# A helical minibinder against a bacterial MPN domain

The target is an MPN domain-containing protein from Bacillales. Its binding site consists of a short, largely nonpolar helix and the loops beside it.

Target sequence: MNVYINQKVYNDLISHSFKRLPEEACGFILGGQAHGKNEELQASTFIPLRNVASNPRNRFDISPVEMLPYLMDSNNTVIGLFHSHPTAPPIPSEQDLQTLWHAIPTYWILSMLQPQHPKLQLYQIKKATSTTYHKLAFVIGQ

The binder, a two-helix protein of 63 residues, starts as: SVNLSPLRRELLKDALELLKRFYAELEAIYEENKGKDKKIAAEAKEHMRKLKESIAIVEEALA

Modelled complex:
């Protein structure tokens, strides 16, 4: 699976993540199929969401009530779940792997461990007998 | 009901589980505070009411 990321989506998630430091930032990615191919996604819009976790420096939670308008809107499709790691690499934590979001196609993690060089990684997380994850290929600037 | 894509339907199922988890957490807050802090207990109860409305909306969409 390849993900094509609009420059504005990347710029918006970077800006949101810096604004939320030292807390984990979070949000949704809206988009759909790219080039009419099933294995290609186009990320078109970043929706910043409020982190309501009790310990927001080390975890994130998004209120399901705030999520519902985006999930119910037939004109838009949620294709990704984003959060930032202010002081950790862009690798899913054990808590990230215990996500209740089984159907999200892409998981986006921005590491700000080196704030001058933020690092984005995208994952697919599969929940079966055990939880596994693997990196997804992506291109910014579409 | 709503005309759902397969992805949207599965995401709504995930959201329903999260809504129910948040409701259970609010129940615990209410029970802990109902005899101690009336303001916190009343706020928890109001949030529980709102969550129950959201749960009903999602259940209707999935029916």
């Amino acid at each position: 699976m390849n993900v094509y990321i609009n420059q504005k989506v990347y710029n918006d998630l970077i800006s949101h993540s810096f604004k939320r430091l030292p807390e984990e930032a979070c949000g949704f990615i809206l988009g759909g199929q790219a080039h009419g191919k099933n294995e290609e996604l186009q990320a078109s819009t970043f929706i910043p969401l409020r982190n309501v976790a009790s310990n927001p420096r080390n975890r994130f939670d998004i209120s399901p009530v705030e999520m519902l308008p985006y999930l119910m809107d037939s004109n838009n499709t949620v294709i990704g779940l984003f959060h930032s790691h202010p002081t950790a690499p862009p690798i899913p934590s054990e808590q990230d792997l215990q996500t209740l979001w089984h159907a999200i196609p892409t998981y986006w993690i921005l590491s700000m461990l080196q704030p001058q060089h933020p690092k984005l990684q995208l994952y697919q997380i599969k929940k079966a007998t055990s939880t596994t994850y693997h990196k997804l290929a992506f291109v910014i600037g579409q | 009901s709503v005309n759902l894509s397969p992805l949207r339907r599965e995401l709504l199922k995930d959201a329903l589980e999260l809504l129910k988890r948040f409701y259970a957490e609010l129940e615990a807050i209410y029970e802990e505070n109902k005899g101690k802090d009336k303001k916190i207990a009343a706020e928890a109860k109001e949030h529980m009411r709102k969550l129950k409305e959201s749960i009903a909306i999602v259940e209707e969409a999935l029916a």

Every structure and effect on binding described here is computed, and none is measured.

At the start, the binder's first helix lies across target P64, L68, L71 and M72 and the loop from L100 to P105, while its second helix touches L68 and M72. Residues numbered 64 and above are always the target's, and lower numbers here are the binder's. Each round modifies the incumbent, the best design so far.

## The nonpolar center

Round 1 makes L11I+S54I+V58W, which ranks far lower than the start. Binder L11 normally nests among target L71, W101, A103 and I104, with V58 against L68 and S54 skimming the surface. The variant has no reliable pose. Crowding is plausible, but no single replacement can be blamed.

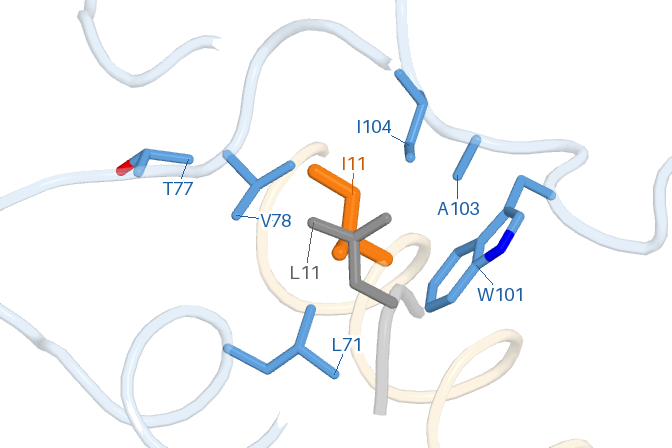
L11I beside target L71, W101 and I104, with the old side chain gray, the new one orange and target residues blue. In every panel, a dashed line is a polar contact in that particular model; the text follows the consensus of the predictions, so the two can differ.

In round 2, A15L is predicted to strengthen binding greatly. Alanine reaches only target W101, whereas leucine also meets P64, M67, L68 and L71, apparently filling a hydrophobic hollow. On the binder's second helix, I57 gains L68 and M72 as V58 leaves L68. This design becomes the incumbent.

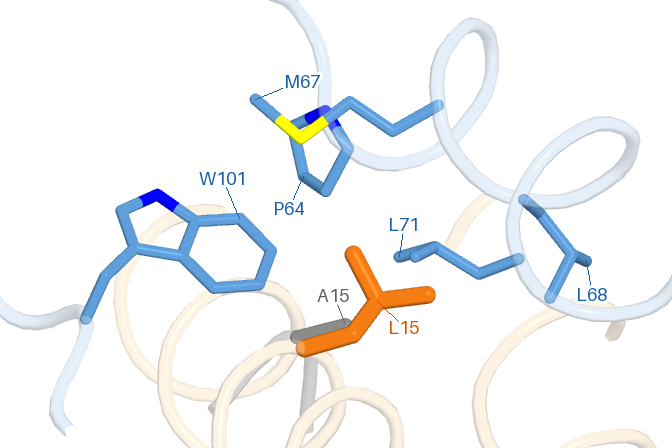
A15L among target P64, M67, L68, L71 and W101.

Round 3, L11I+L12P+L18A, ranks far lower, and no dependable placement emerges. In the incumbent, L12 covers target L71 and M72, and L18 meets P64, M67 and W101. Proline tends to break helices and alanine offers less surface, though their effects cannot be separated from that of L11I.

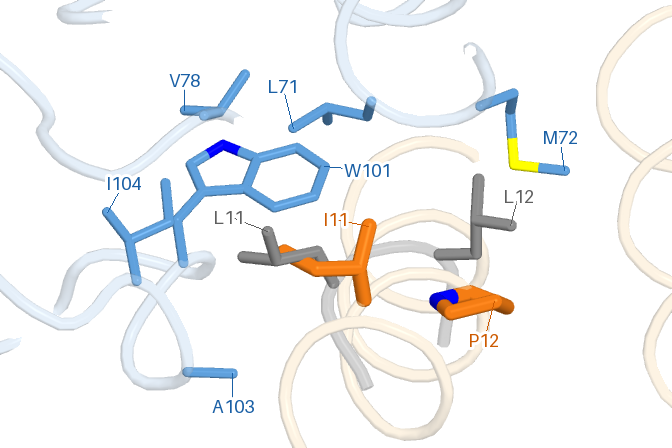
L11I and L12P near target L71, M72 and W101.

## The rim and its backbone contacts

L12G+D14Y+A61E, in round 4, is predicted to destabilize the complex severely. The incumbent's D14 hydrogen-bonds to target H102 and A103, while L12 and A61 touch M72. The variant's pose is uncertain, so a helix loosened by glycine, or a charge ill suited to M72, remains conjecture.

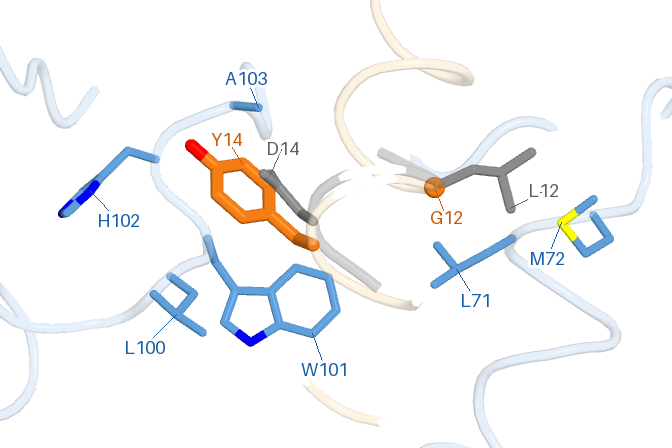
D14Y and L12G with target L71, M72, W101 and H102.

Round 5 brings R8Q+E10D+L12E and a much lower rank. Binder Q8 keeps arginine's hydrogen bond to the backbone of target L71 but loses that to M72, and position 10 stays marginal. E12 gives up L71, and L15 loses M67 and W101. A carboxylate beside the nonpolar patch may be responsible.

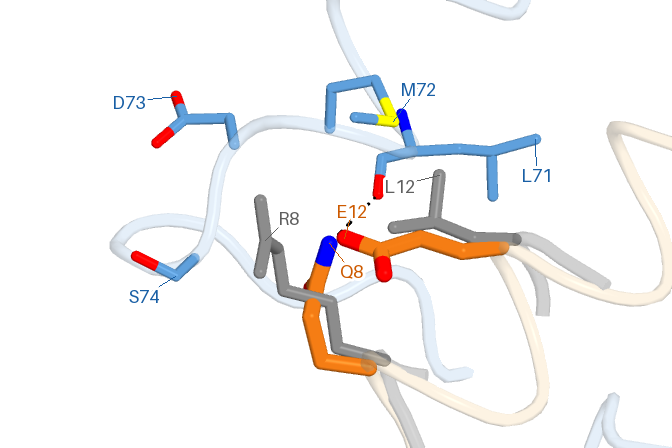
R8Q and L12E beside target L71, M72 and S74.

In round 6, L7R+D14V+L15N is predicted to weaken binding sharply, and the binder cannot be placed reliably. Valine lacks the polar group that D14 presents to target H102, and arginine brings charge where L7 meets T77, A103 and P105. Given round 2, a polar asparagine in the hollow filled by L15 is a likely cost.

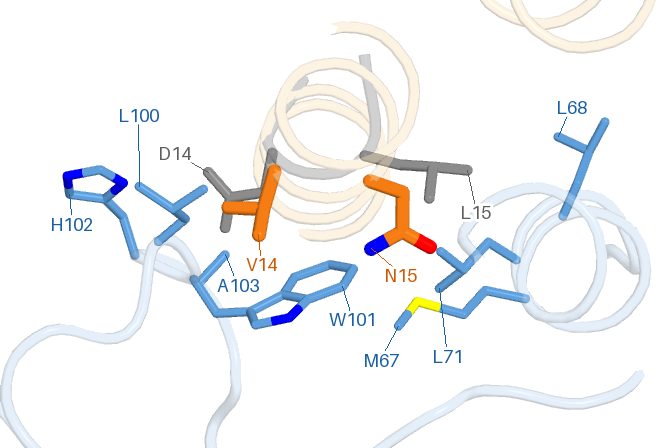
L15N and D14V, laid onto the earlier design's pose, with target M67, L68, W101 and H102.

Round 7's R8M+L12V+I57F also ranks far lower. Methionine cannot reproduce the hydrogen bonds from R8 to the backbone of target L71 and M72, and the other replacements reshape side chains that cover L68, L71 and M72. Without a trustworthy pose, the cause stays open.

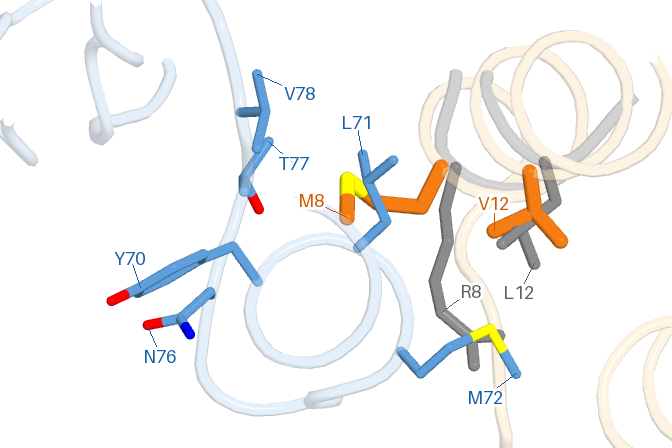
R8M and L12V near target L71, M72 and N76.

## The flanking loops

Round 8 makes D14T alone and leaves the rank essentially unchanged. Threonine trades aspartate's hydrogen bonds with target H102 and A103 for contact with L100, while keeping W101. Those bonds therefore seem dispensable. The incumbent stays.

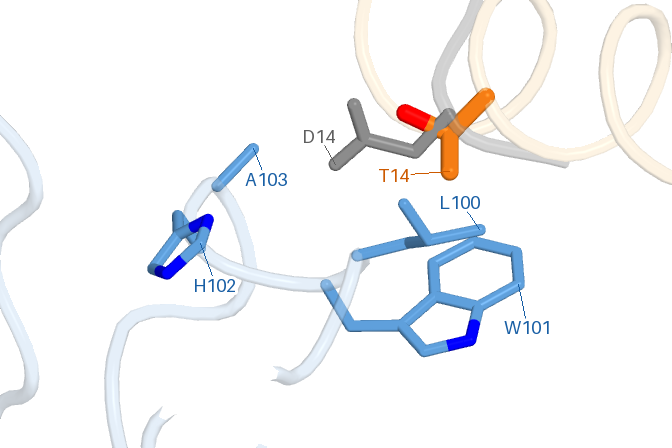
D14T beside target L100, W101, H102 and A103.

In round 9, R8Q+D14T+L51A is predicted to stabilize the complex, and all three replacements are carried forward. Binder Q8 retains the backbone bonds to target L71 and M72 and adds a hydrogen bond to S74. T14 again rests on L100 and W101, and A51 largely withdraws from V65, which binder L19 now reaches. Since D14T alone is neutral, the gain presumably involves the other replacements or the combination.

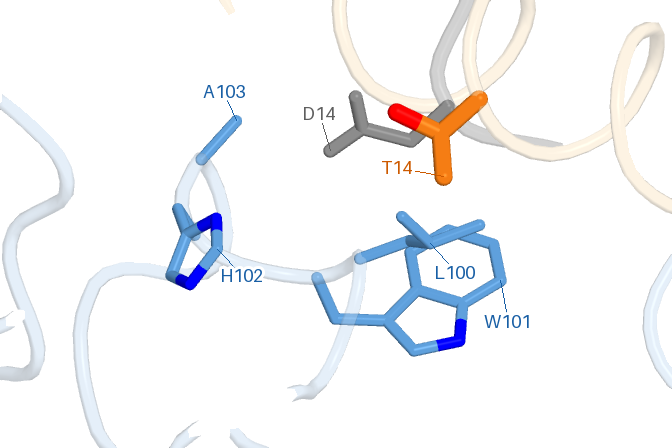
D14T against the target loop from L100 to A103.

Round 10, L7I+L11T+I57L, ranks far lower than the new incumbent. Binder T11 loses target L71 and I104, I7 leaves P105, and L57 only grazes L68 and M72. The hydrogen bonds of Q8 vanish too, suggesting that the changes disturb how the whole helix sits.

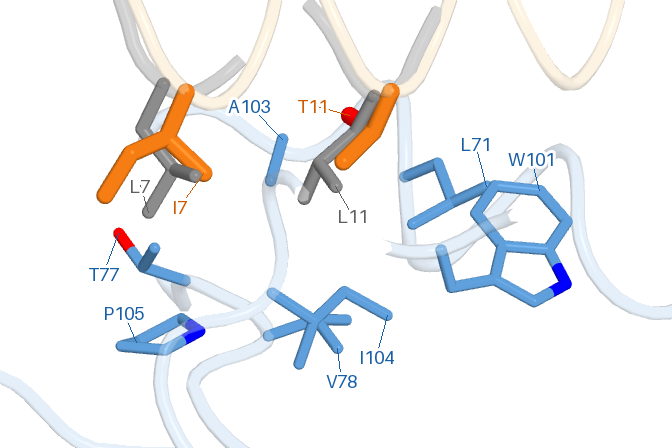
L11T and L7I among target L71, A103, I104 and P105.

With L11Q+L12A+L26N, round 11 ranks higher and supplies the next incumbent. Binder Q11 still touches target L71 and A103 but now hydrogen-bonds to the backbone of V78 and A103. A12 only brushes M72, which binder L4 picks up, and Q8 switches to the backbone of D73 and N76. Position 26 has no persistent contact before or after. Glutamine's mix of reach and polarity may explain the gain, although no variant isolates it.

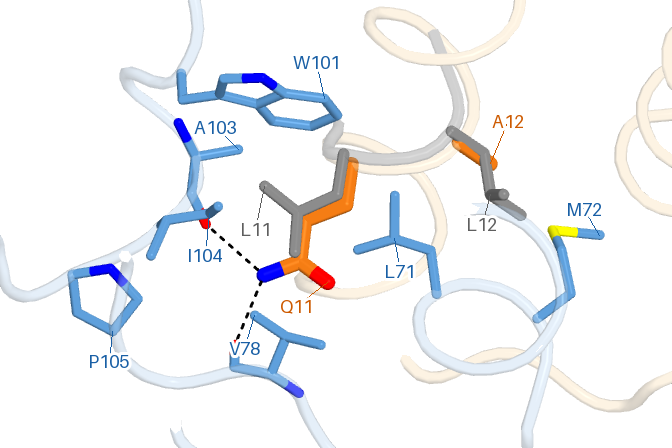
L11Q and L12A with target L71, M72, V78 and A103.

## The target helix and its ends

Round 12 introduces L15I+S54I+I57M, which is predicted to weaken binding greatly. Binder I15 keeps leucine's partners and I54 gains a hold on target V65 and L68, but M57 loses L68, and L19 and F22 lose V65. Added bulk at 54 may displace its neighbors, or isoleucine may fit the hollow less well.

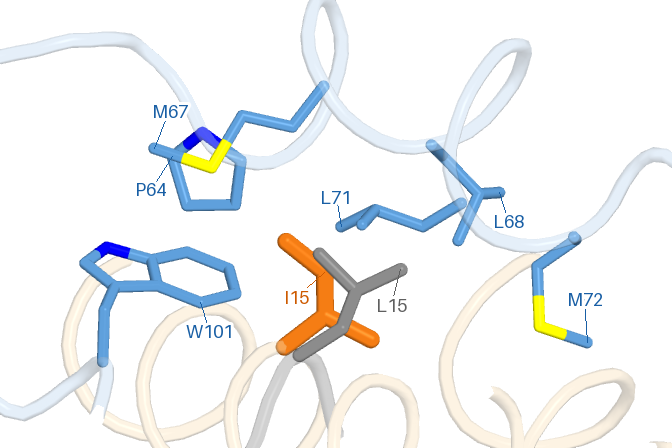
L15I among target P64, M67, L68 and L71.

V2A, in round 13, ranks about level with the incumbent and is not kept. Valine only skims target M72 and S74, and alanine makes no lasting contact, so this loop position seems to contribute little.

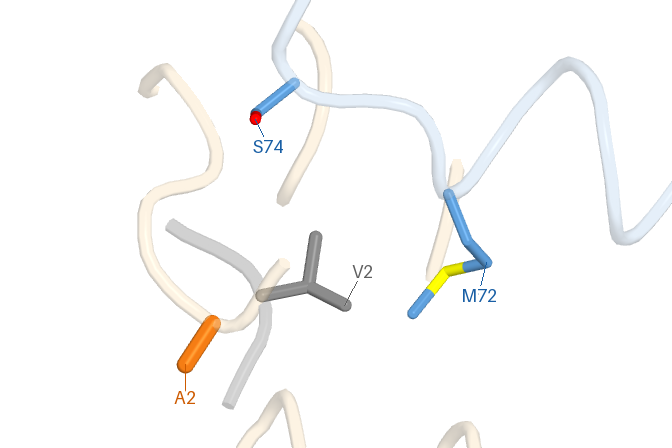
V2A near target M72 and S74.

In round 14, Q8F+E10L+L19Y is predicted to destabilize the complex heavily, with no credible pose. Phenylalanine cannot replace the hydrogen bonds from Q8 to target D73 and N76. Tyrosine adds bulk where L19 meets P64 and V65, while E10 has little contact to lose.

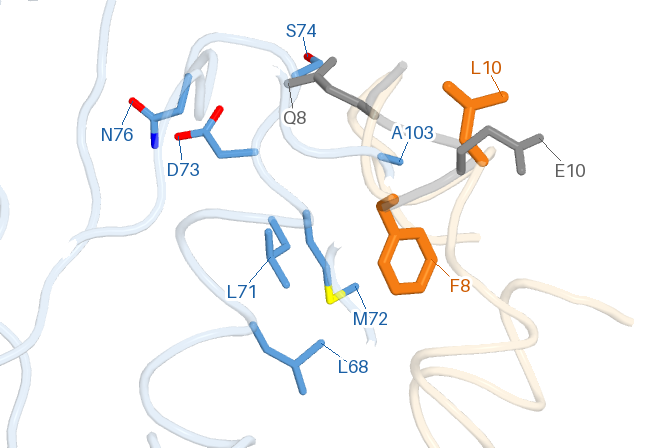
Q8F and E10L with target D73, N76 and A103.

Round 15, V2W+A12M+L19Y, ranks far lower. Binder V2 and A12, both marginal to target M72, grow larger, but the pose is too uncertain to show the consequences. Sharing L19Y with the previous round casts suspicion on tyrosine without proving it harmful.

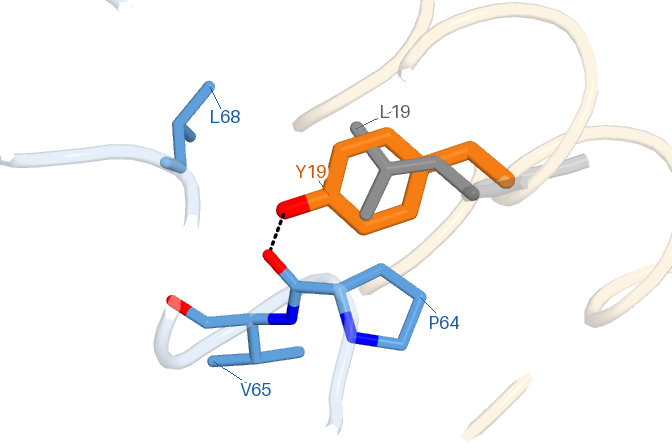
L19Y beside target P64, V65 and L68.

Round 16 makes L19F alone, and it ranks lower, though less drastically. The ring keeps target P64 and V65 and adds L68, while binder I57 loses L68. An aromatic side chain here may compete with the second helix for the same surface.

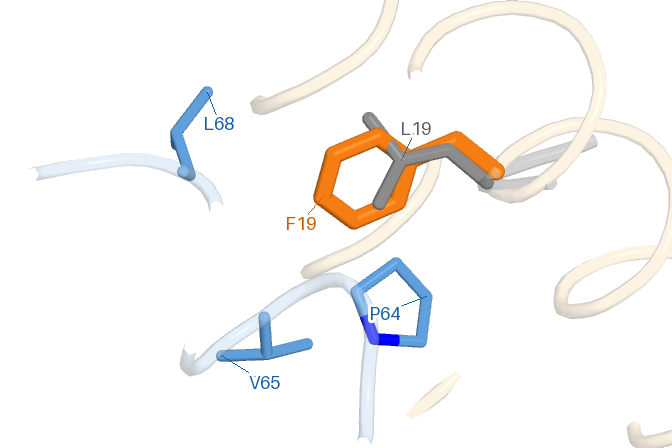
L19F against target P64, V65 and L68.

## What the site favors

The best design is that of round 11. It carries R8Q+L11Q+L12A+D14T+A15L+L26N+L51A, ranks far higher than the start and has a confidently predicted interface.

Its sequence: SVNLSPLQREQAKTLLELLKRFYAENEAIYEENKGKDKKIAAEAKEHMRKAKESIAIVEEALA

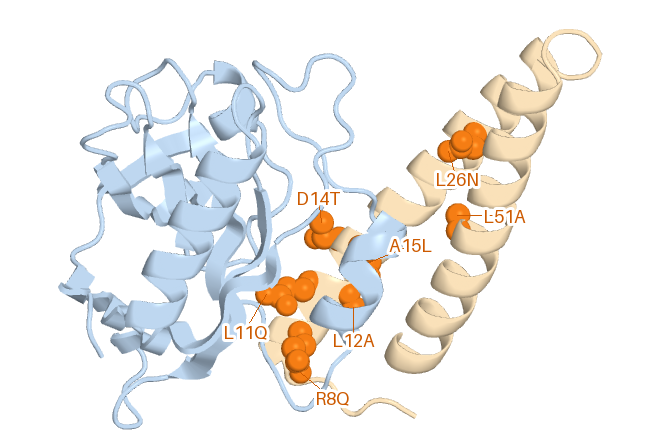
The whole final complex, with the target pale blue, the binder pale orange and side chains that differ from the start as orange spheres.

The predictions favor a nonpolar center with polar anchors at its edge. The clearest preference is leucine at binder position 15, against target P64, M67, L68 and L71. Binder L18, L19 and F22 extend that surface over P64, V65 and W101, I57 covers L68, and L4 and L7 meet M72 and P105. Glutamines at 8 and 11 suit the backbone of the target's loops, though both are supported only in combinations. Position 14 accepts threonine or aspartate, and 12 can be as small as alanine.

The predictions disfavor an aromatic ring at 19. On the weaker evidence of combined replacements, they also disfavor β-branched residues at 11, asparagine or isoleucine at 15, nonpolar side chains at 8, substitutes for I57, and proline, glycine or glutamate at 12.